# Designing a minibinder against a DUF2513 protein

The target was a DUF2513 domain-containing protein from Flavobacteriaceae. Its binding site combined a short stretch of helix, neighbouring loops and strands offering both side chains and exposed backbone.

Target sequence: MILDYDKIKLFLKIFIEDENPFLNTVEIFSKLNYNINNDIETKEVWHYLKLLSEQKLIECIEDKENLGFSFLGNGRIVCSVKKIRITNSGYQTYEIITTNKIWNKIKTPLKTFGVESLKQIPSLAIKIITESI

The starting design was a helical minibinder of 92 residues: NRIRRIIMINERLIKELEEDVEELEYLIEKYNASEETRLYLEFLQHDYDVLKEFVDNMDDDDDEDELEFVTDLLEEAIDFVEEVIEEVKRAA

Predicted starting complex, target first:
Amino acid sequence: MILDYDKIKLFLKIFIEDENPFLNTVEIFSKLNYNINNDIETKEVWHYLKLLSEQKLIECIEDKENLGFSFLGNGRIVCSVKKIRITNSGYQTYEIITTNKIWNKIKTPLKTFGVESLKQIPSLAIKIITESI
Amino acid sequence: NRIRRIIMINERLIKELEEDVEELEYLIEKYNASEETRLYLEFLQHDYDVLKEFVDNMDDDDDEDELEFVTDLLEEAIDFVEEVIEEVKRAA
Repeated sequence: MILDYDKIKLFLKIFIEDENPFLNTVEIFSKLNYNINNDIETKEVWHYLKLLSEQKLIECIEDKENLGFSFLGNGRIVCSVKKIRITNSGYQTYEIITTNKIWNKIKTPLKTFGVESLKQIPSLAIKIITESI
Repeated sequence: NRIRRIIMINERLIKELEEDVEELEYLIEKYNASEETRLYLEFLQHDYDVLKEFVDNMDDDDDEDELEFVTDLLEEAIDFVEEVIEEVKRAA
């Protein structure tokens, strides 16, 4: 699956704009203006939250490895309401990908290397700023 | 046997969830609950519909681990709807 960095920005942004330290599942769908009854939108929420959680940019407070999405044998999805927060790495990543000067220098390498590079964005940004590439 | 017992538990829990979701719907209308509470009802109705379809198609050939997982989902949904019901009553 190809990473959409605009979606990554959107999914991090909803946590950053809220004064609360976490969002629950209902609040996440509401802030995205996504409908849980829309299978395409619900699968997208699951995909991006799972991606961000695997990269440790967000985490579920109750169970760090369980975002509350469950796939049944008939292919349908059930969403348990969970409390999810952005991590320090998530804040740093959002700041970098929304700072045009830094982001323009790193997005081509990141596009080439894929998902595992999200967690490394802060380190890569520091390296690019301090050294010639 | 164990599989049949889990099926009977899930059949009881889906009925309990149905009754709780219906009670929440009634209380939301009676007390004109917030838009946030109405969104919680939409999530619960969706989960009920999905879980109900699964429960209606269970049989003795189903995977025991999947059946137990559904029990956990039903219990979590019931706990959540009852918490929302209490919040609506408290705010009334």

The binder's second helix lay across target residues V26, F29 and I36 and the strand from R76 to C79, while its third helix reached target S70, V78, S80 and V81. Each candidate made one replacement in the best design so far. Every structure here, and every gain, loss or tie, was computed rather than measured.

1. The first candidate carried E36→L in the binder's second helix, where the glutamate sat close to another negative charge, target E27. With leucine in place, the target was predicted to be engaged far worse than by the starting design, which was kept. No reliable binding arrangement emerged. Removing a like charge might have been expected to help, and the contacts did not explain the loss.

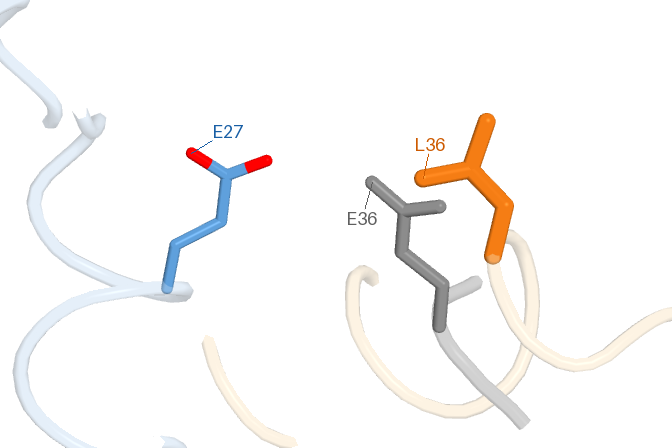
Binder E36→L near target E27, laid onto the earlier design's pose, with the old side chain in gray, the new one in orange and the target in blue. Only one of the repeated predictions is pictured each time, with dashes for its possible hydrogen bonds; the discussion ignores those that don't recur across predictions.

2. Y40→R replaced a second-helix tyrosine that hydrogen-bonded to target N24 and rested against V26. In this variant, the modelled bond with the target was stronger than in the starting design, and R40 was carried forward. The arginine only grazed N24 and V26, but binder F43 gained contact with target T25, and binder F69 with target L72. Losing the rigid ring may have let the helices settle more favorably.

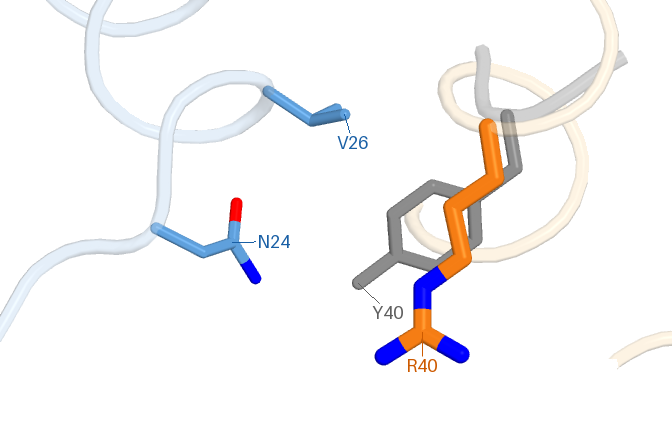
Binder Y40→R beside target N24 and V26.

3. H46→N changed a second-helix histidine that lay against target I36 and N37, hydrogen-bonding to N37 and the backbone of I77. What it produced was far weaker predicted binding than in the best design so far. The binder could no longer be placed with confidence. Asparagine can also form hydrogen bonds, but it probably lacked the ring's shape and reach for bridging loop and strand.

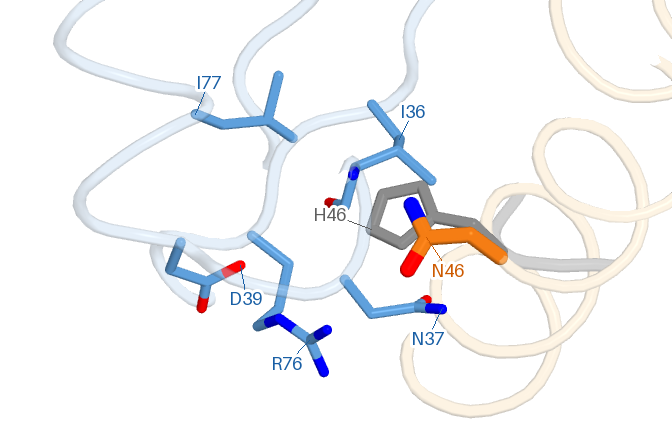
Binder H46→N laid onto the earlier pose, near target I36, N37 and I77.

4. In the third helix, F69→W enlarged a ring that touched target S70 and L72. Per the model, binding moved neither up nor down to any real degree, so F69 stayed. Tryptophan met the same target residues, suggesting that its extra surface found little more to cover.

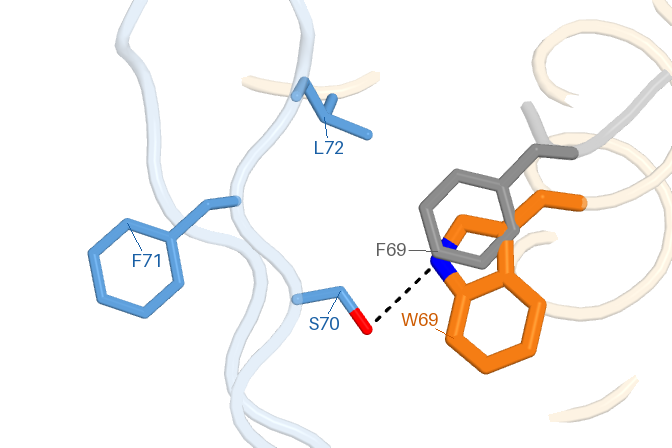
Binder F69→W with target S70, F71 and L72.

5. L39→M exchanged a second-helix leucine resting on target V26 for a longer, more flexible hydrophobic residue. With methionine in place, the target was predicted to be engaged about as well as by the best design so far, and L39 remained. Methionine kept V26 and also reached target S30, a gain perhaps offset by the cost of ordering its side chain.

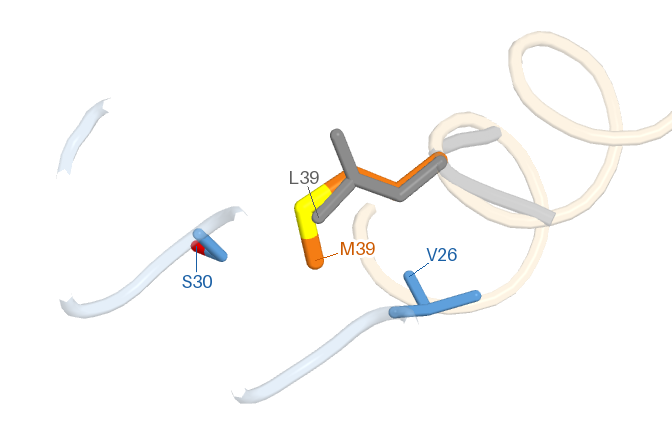
Binder L39→M next to target V26 and S30.

6. L51→K put a charge in the second helix where leucine had packed against target V78. In this variant, the computed association was far weaker than in the best design so far. Lysine only brushed V78 and C79. Binder D47 also lost its packing on V78 and its hydrogen bond to the C79 backbone, and binder H46 lost its bond to the I77 backbone. A charge at this hydrophobic spot probably unsettled the fit along the target strand.

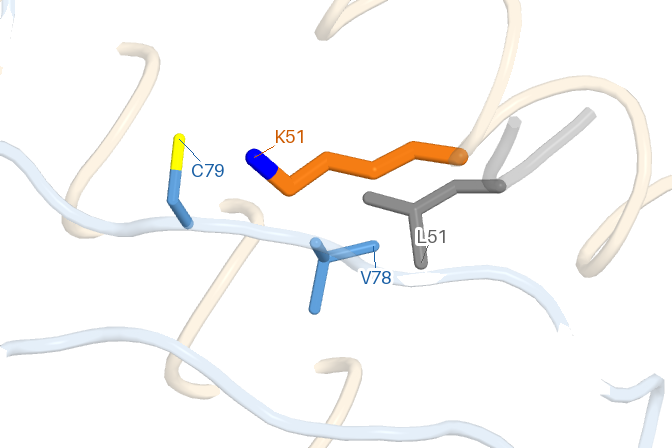
Binder L51→K beside target V78 and C79.

7. H46→V placed a small hydrophobic residue at the histidine that linked target I36 and N37 to the I77 backbone. The predicted result was far weaker binding than in the best design so far, and H46 stayed. No dependable complex was found. Valine's side chain cannot hydrogen-bond, and together with the asparagine result, this suggested that the position needed both histidine's shape and its polar atoms.

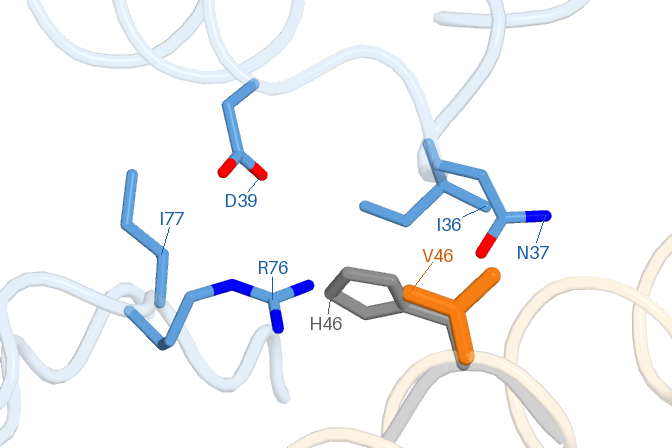
Binder H46→V superimposed on the earlier pose, with target I36, N37 and I77.

8. F43→L altered a second-helix phenylalanine nestled among target T25, V26, F29, I36 and C79. Per the model, binding moved sharply downward relative to the best design so far. The candidate had no well-defined position on the target. Leucine is hydrophobic too, but was probably too small, and the wrong shape, to fill the space left by the flat ring.

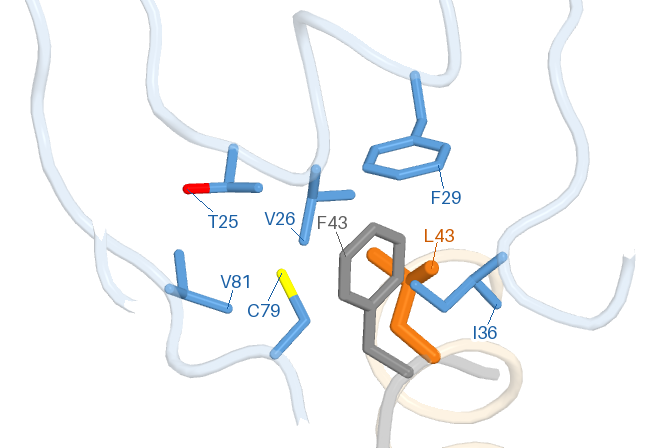
Binder F43→L laid onto the earlier pose, among target T25, V26, F29, I36 and C79.

9. E76→D shortened a third-helix glutamate that hydrogen-bonded to target S80. With aspartate in place, the target was predicted to be engaged about as well as before, and E76 was retained. The shorter side chain made no lasting contact with the target, so the bond to S80 apparently contributed little.

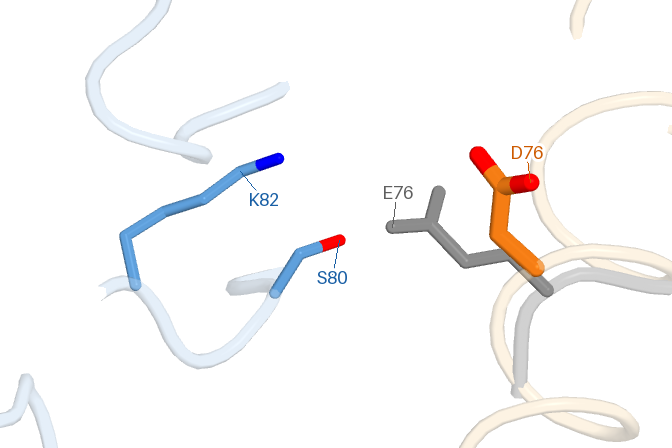
Binder E76→D near target S80 and K82.

10. E53→D made the same shortening in the second helix, at a glutamate that formed a salt bridge with target R76. In this variant, the modelled bond with the target was about as strong as in the best design so far, which kept E53. Aspartate lost the bridge and only skimmed target N74. The bridge therefore seemed dispensable, at least while the position stayed negative.

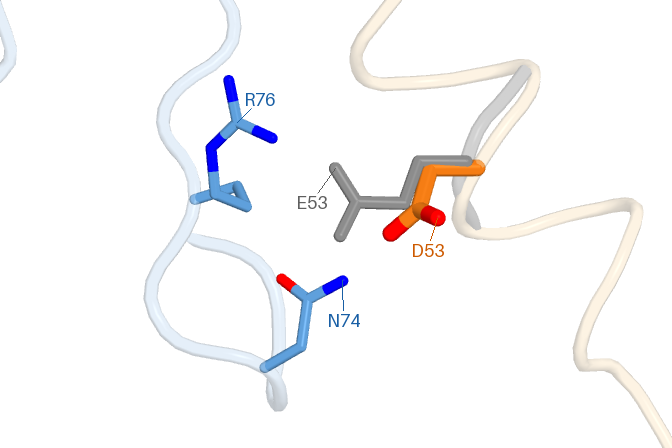
Binder E53→D with target N74 and R76.

11. V50→A trimmed a second-helix valine that leaned on target R76 and V78. What it produced was tighter predicted binding, and A50 joined R40 in the best design so far. Alanine kept R76 but gave up V78. Binder E53 now packed against target R76 and binder F54 against target N74, although binder F69 let go of target L72. The smaller side chain may have allowed this part of the helix to sit closer to the target.

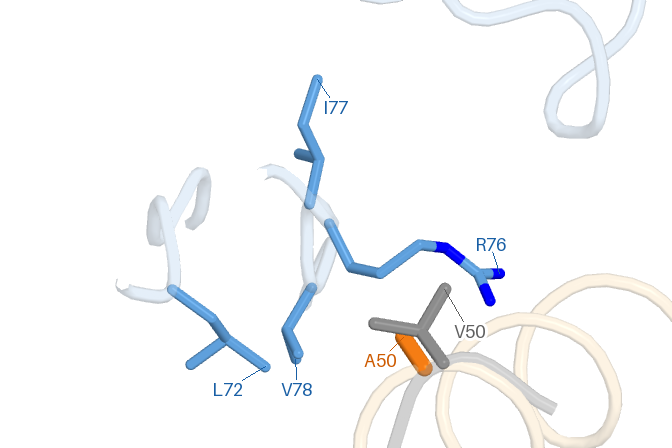
Binder V50→A facing target L72, R76, I77 and V78.

12. F43→W enlarged the phenylalanine that by then touched target T25, V26, F29, I36, C79 and V81. Computed binding moved far downward from the best design so far, and F43 stayed. Tryptophan kept all those neighbours and added a hydrogen bond to the C79 backbone, so the contacts alone did not explain the drop. Since leucine had also fared badly, the pocket may have been closely matched to phenylalanine.

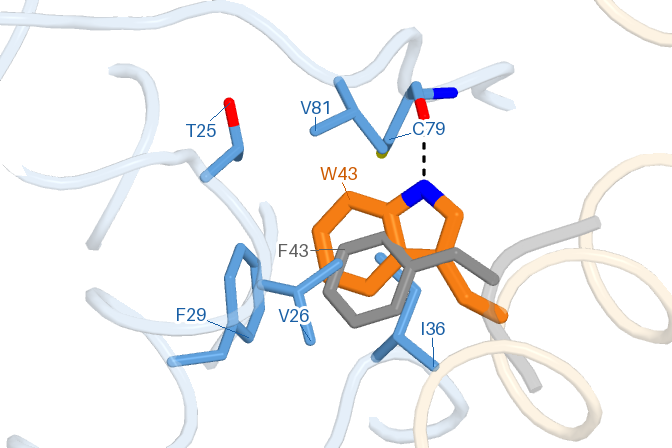
Binder F43→W among target T25, V26, F29, I36, C79 and V81.

13. A50→Q put a longer, polar side chain in place of the alanine resting on target R76. With glutamine there, the target was predicted to be engaged worse than by the best design so far, so A50 remained. Glutamine touched R76 and I77 and hydrogen-bonded to the I77 backbone. Its bulk probably cost more than that bond returned, in keeping with alanine's advantage over valine.

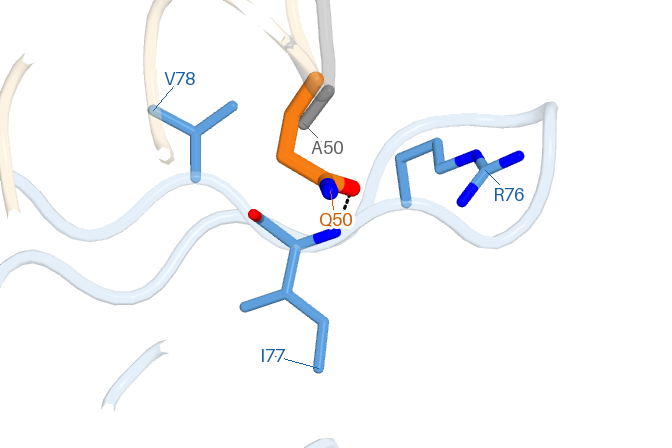
Binder A50→Q beside target R76, I77 and V78.

14. E53→K reversed the charge of the glutamate that packed against target R76 and formed a salt bridge with it. In this variant, the predicted bond with the target was far weaker than in the best design so far. No convincing bound arrangement appeared. Because aspartate had earlier lost the bridge harmlessly, repulsion between lysine and R76 was a likelier cause than the missing bridge.

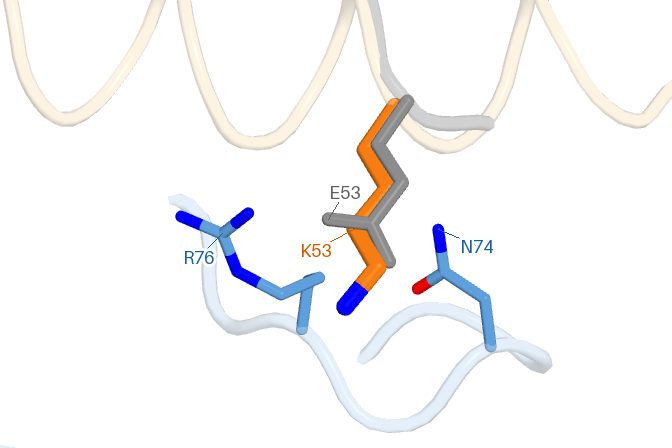
Binder E53→K overlaid on the earlier pose, near target N74 and R76.

15. D47→N removed the charge from a second-helix aspartate that touched target V78 and C79 and hydrogen-bonded to the C79 backbone. This produced tighter predicted binding, and N47 was carried forward with R40 and A50. Asparagine kept the V78 contact and the backbone bond, though it no longer packed against C79. A neutral amide is generally easier to bury than a carboxylate, which may have suited this largely uncharged stretch of strand.

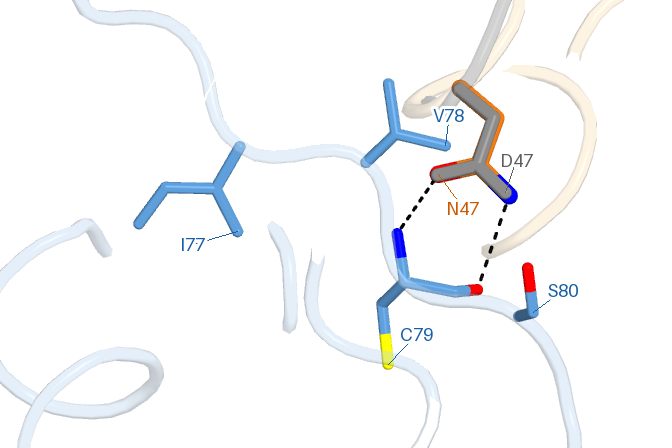
Binder D47→N along target I77, V78, C79 and S80.

16. E11→R reversed a charge in the binder's first helix, at a glutamate with no stable target contact. Per the model, binding stayed about level with the best design so far, and the replacement was not kept. Arginine made no steady contact either, presumably lying too far from the interface to matter.

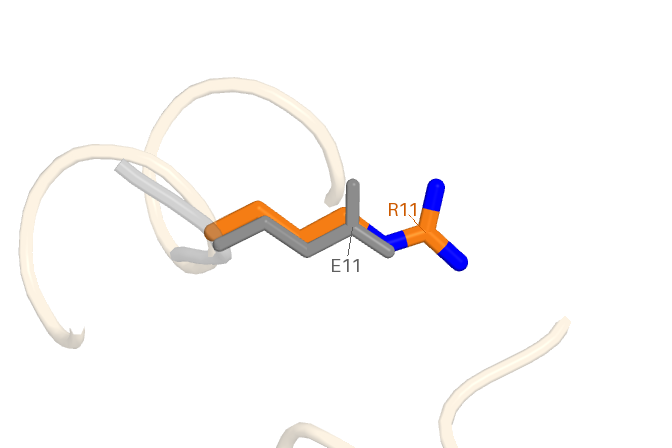
Binder E11→R, with no target residue close enough to be drawn.

17. N57→M made a second-helix position hydrophobic, where asparagine had no persistent contact with the target. With methionine in place, modelled engagement was about as good as before, and N57 stayed. Methionine found no steady partner. Binder H46 lost its packing against target N37, apparently at little cost.

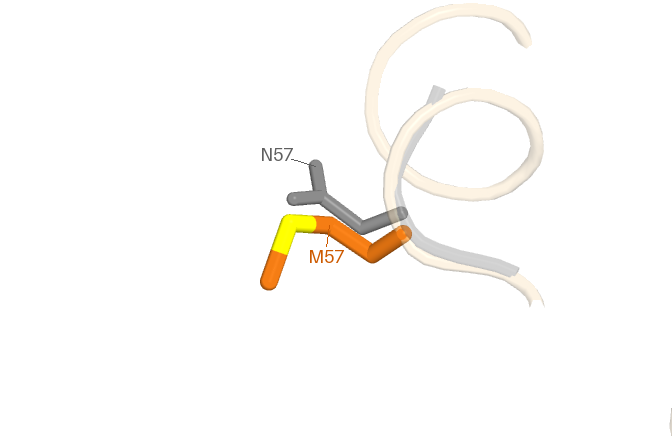
Binder N57→M, with no target residue within drawing range.

18. A50→Q was tried again, now alongside N47, with the alanine still resting on target R76. In this variant, the computed bond with the target was far weaker than in the best design so far, and A50 was kept. Glutamine again touched R76 and I77 and bonded to the I77 backbone. A loss in both settings strengthened the inference that this position had little room to spare.

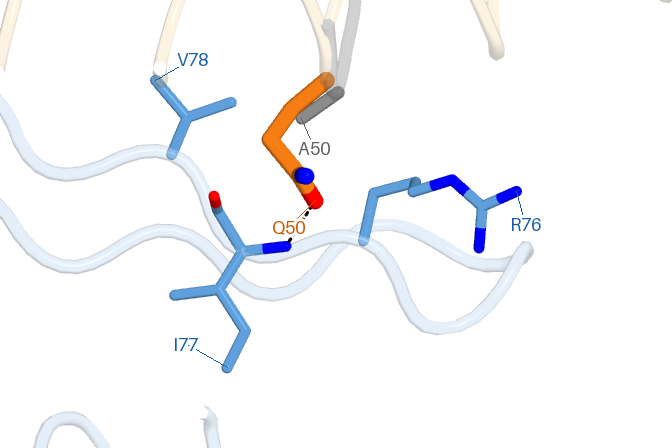
Binder A50→Q with target R76, I77 and V78.

19. R40→E reversed the charge of the arginine, which by then lay against target V26. What it produced was essentially unaltered predicted binding, so R40 remained. Glutamate rested on V26 as well. With opposite charges serving about equally, the earlier gain here probably came from exchanging tyrosine for a flexible side chain rather than from adding a positive charge.

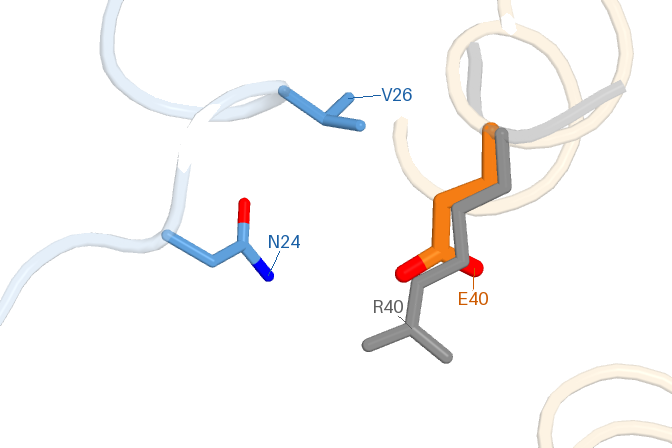
Binder R40→E beside target N24 and V26.

The best design overall combined Y40→R, D47→N and V50→A. It was predicted to bind far better than the starting design, with a confidently modelled interface.

Final sequence: NRIRRIIMINERLIKELEEDVEELEYLIEKYNASEETRLRLEFLQHNYDALKEFVDNMDDDDDEDELEFVTDLLEEAIDFVEEVIEEVKRAA

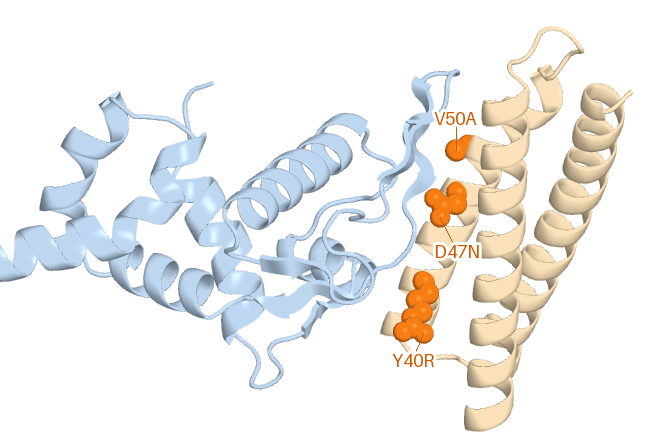
The whole final complex, with the target in pale blue, the binder in pale orange and the side chains that differ from the start as orange spheres.

For this target, the predictions favored an interface carried by the binder's second helix. They called for phenylalanine at binder position 43, in the pocket around target V26, F29 and I36, and histidine at 46, bridging target N37 and the I77 backbone. Along the target strand, they preferred neutral asparagine at binder 47 to bond with the C79 backbone, small alanine at 50 against R76, and hydrophobic leucine at 51 against V78. Binder position 53 accepted either acidic residue, and position 40 did well with a flexible side chain of either charge. The replacements tried at binder 11, 39, 57, 69 and 76 made little difference.

The predictions argued against resizing binder F43, replacing H46, adding bulk at 50, or placing lysine at 51 or 53. They also disfavored leucine in place of binder E36, despite the like charge nearby. Extra hydrogen bonds did not rescue larger side chains at 43 or 50, and the predicted gains came from removing a ring, trimming a side chain and neutralizing a charge around anchors that stayed in place.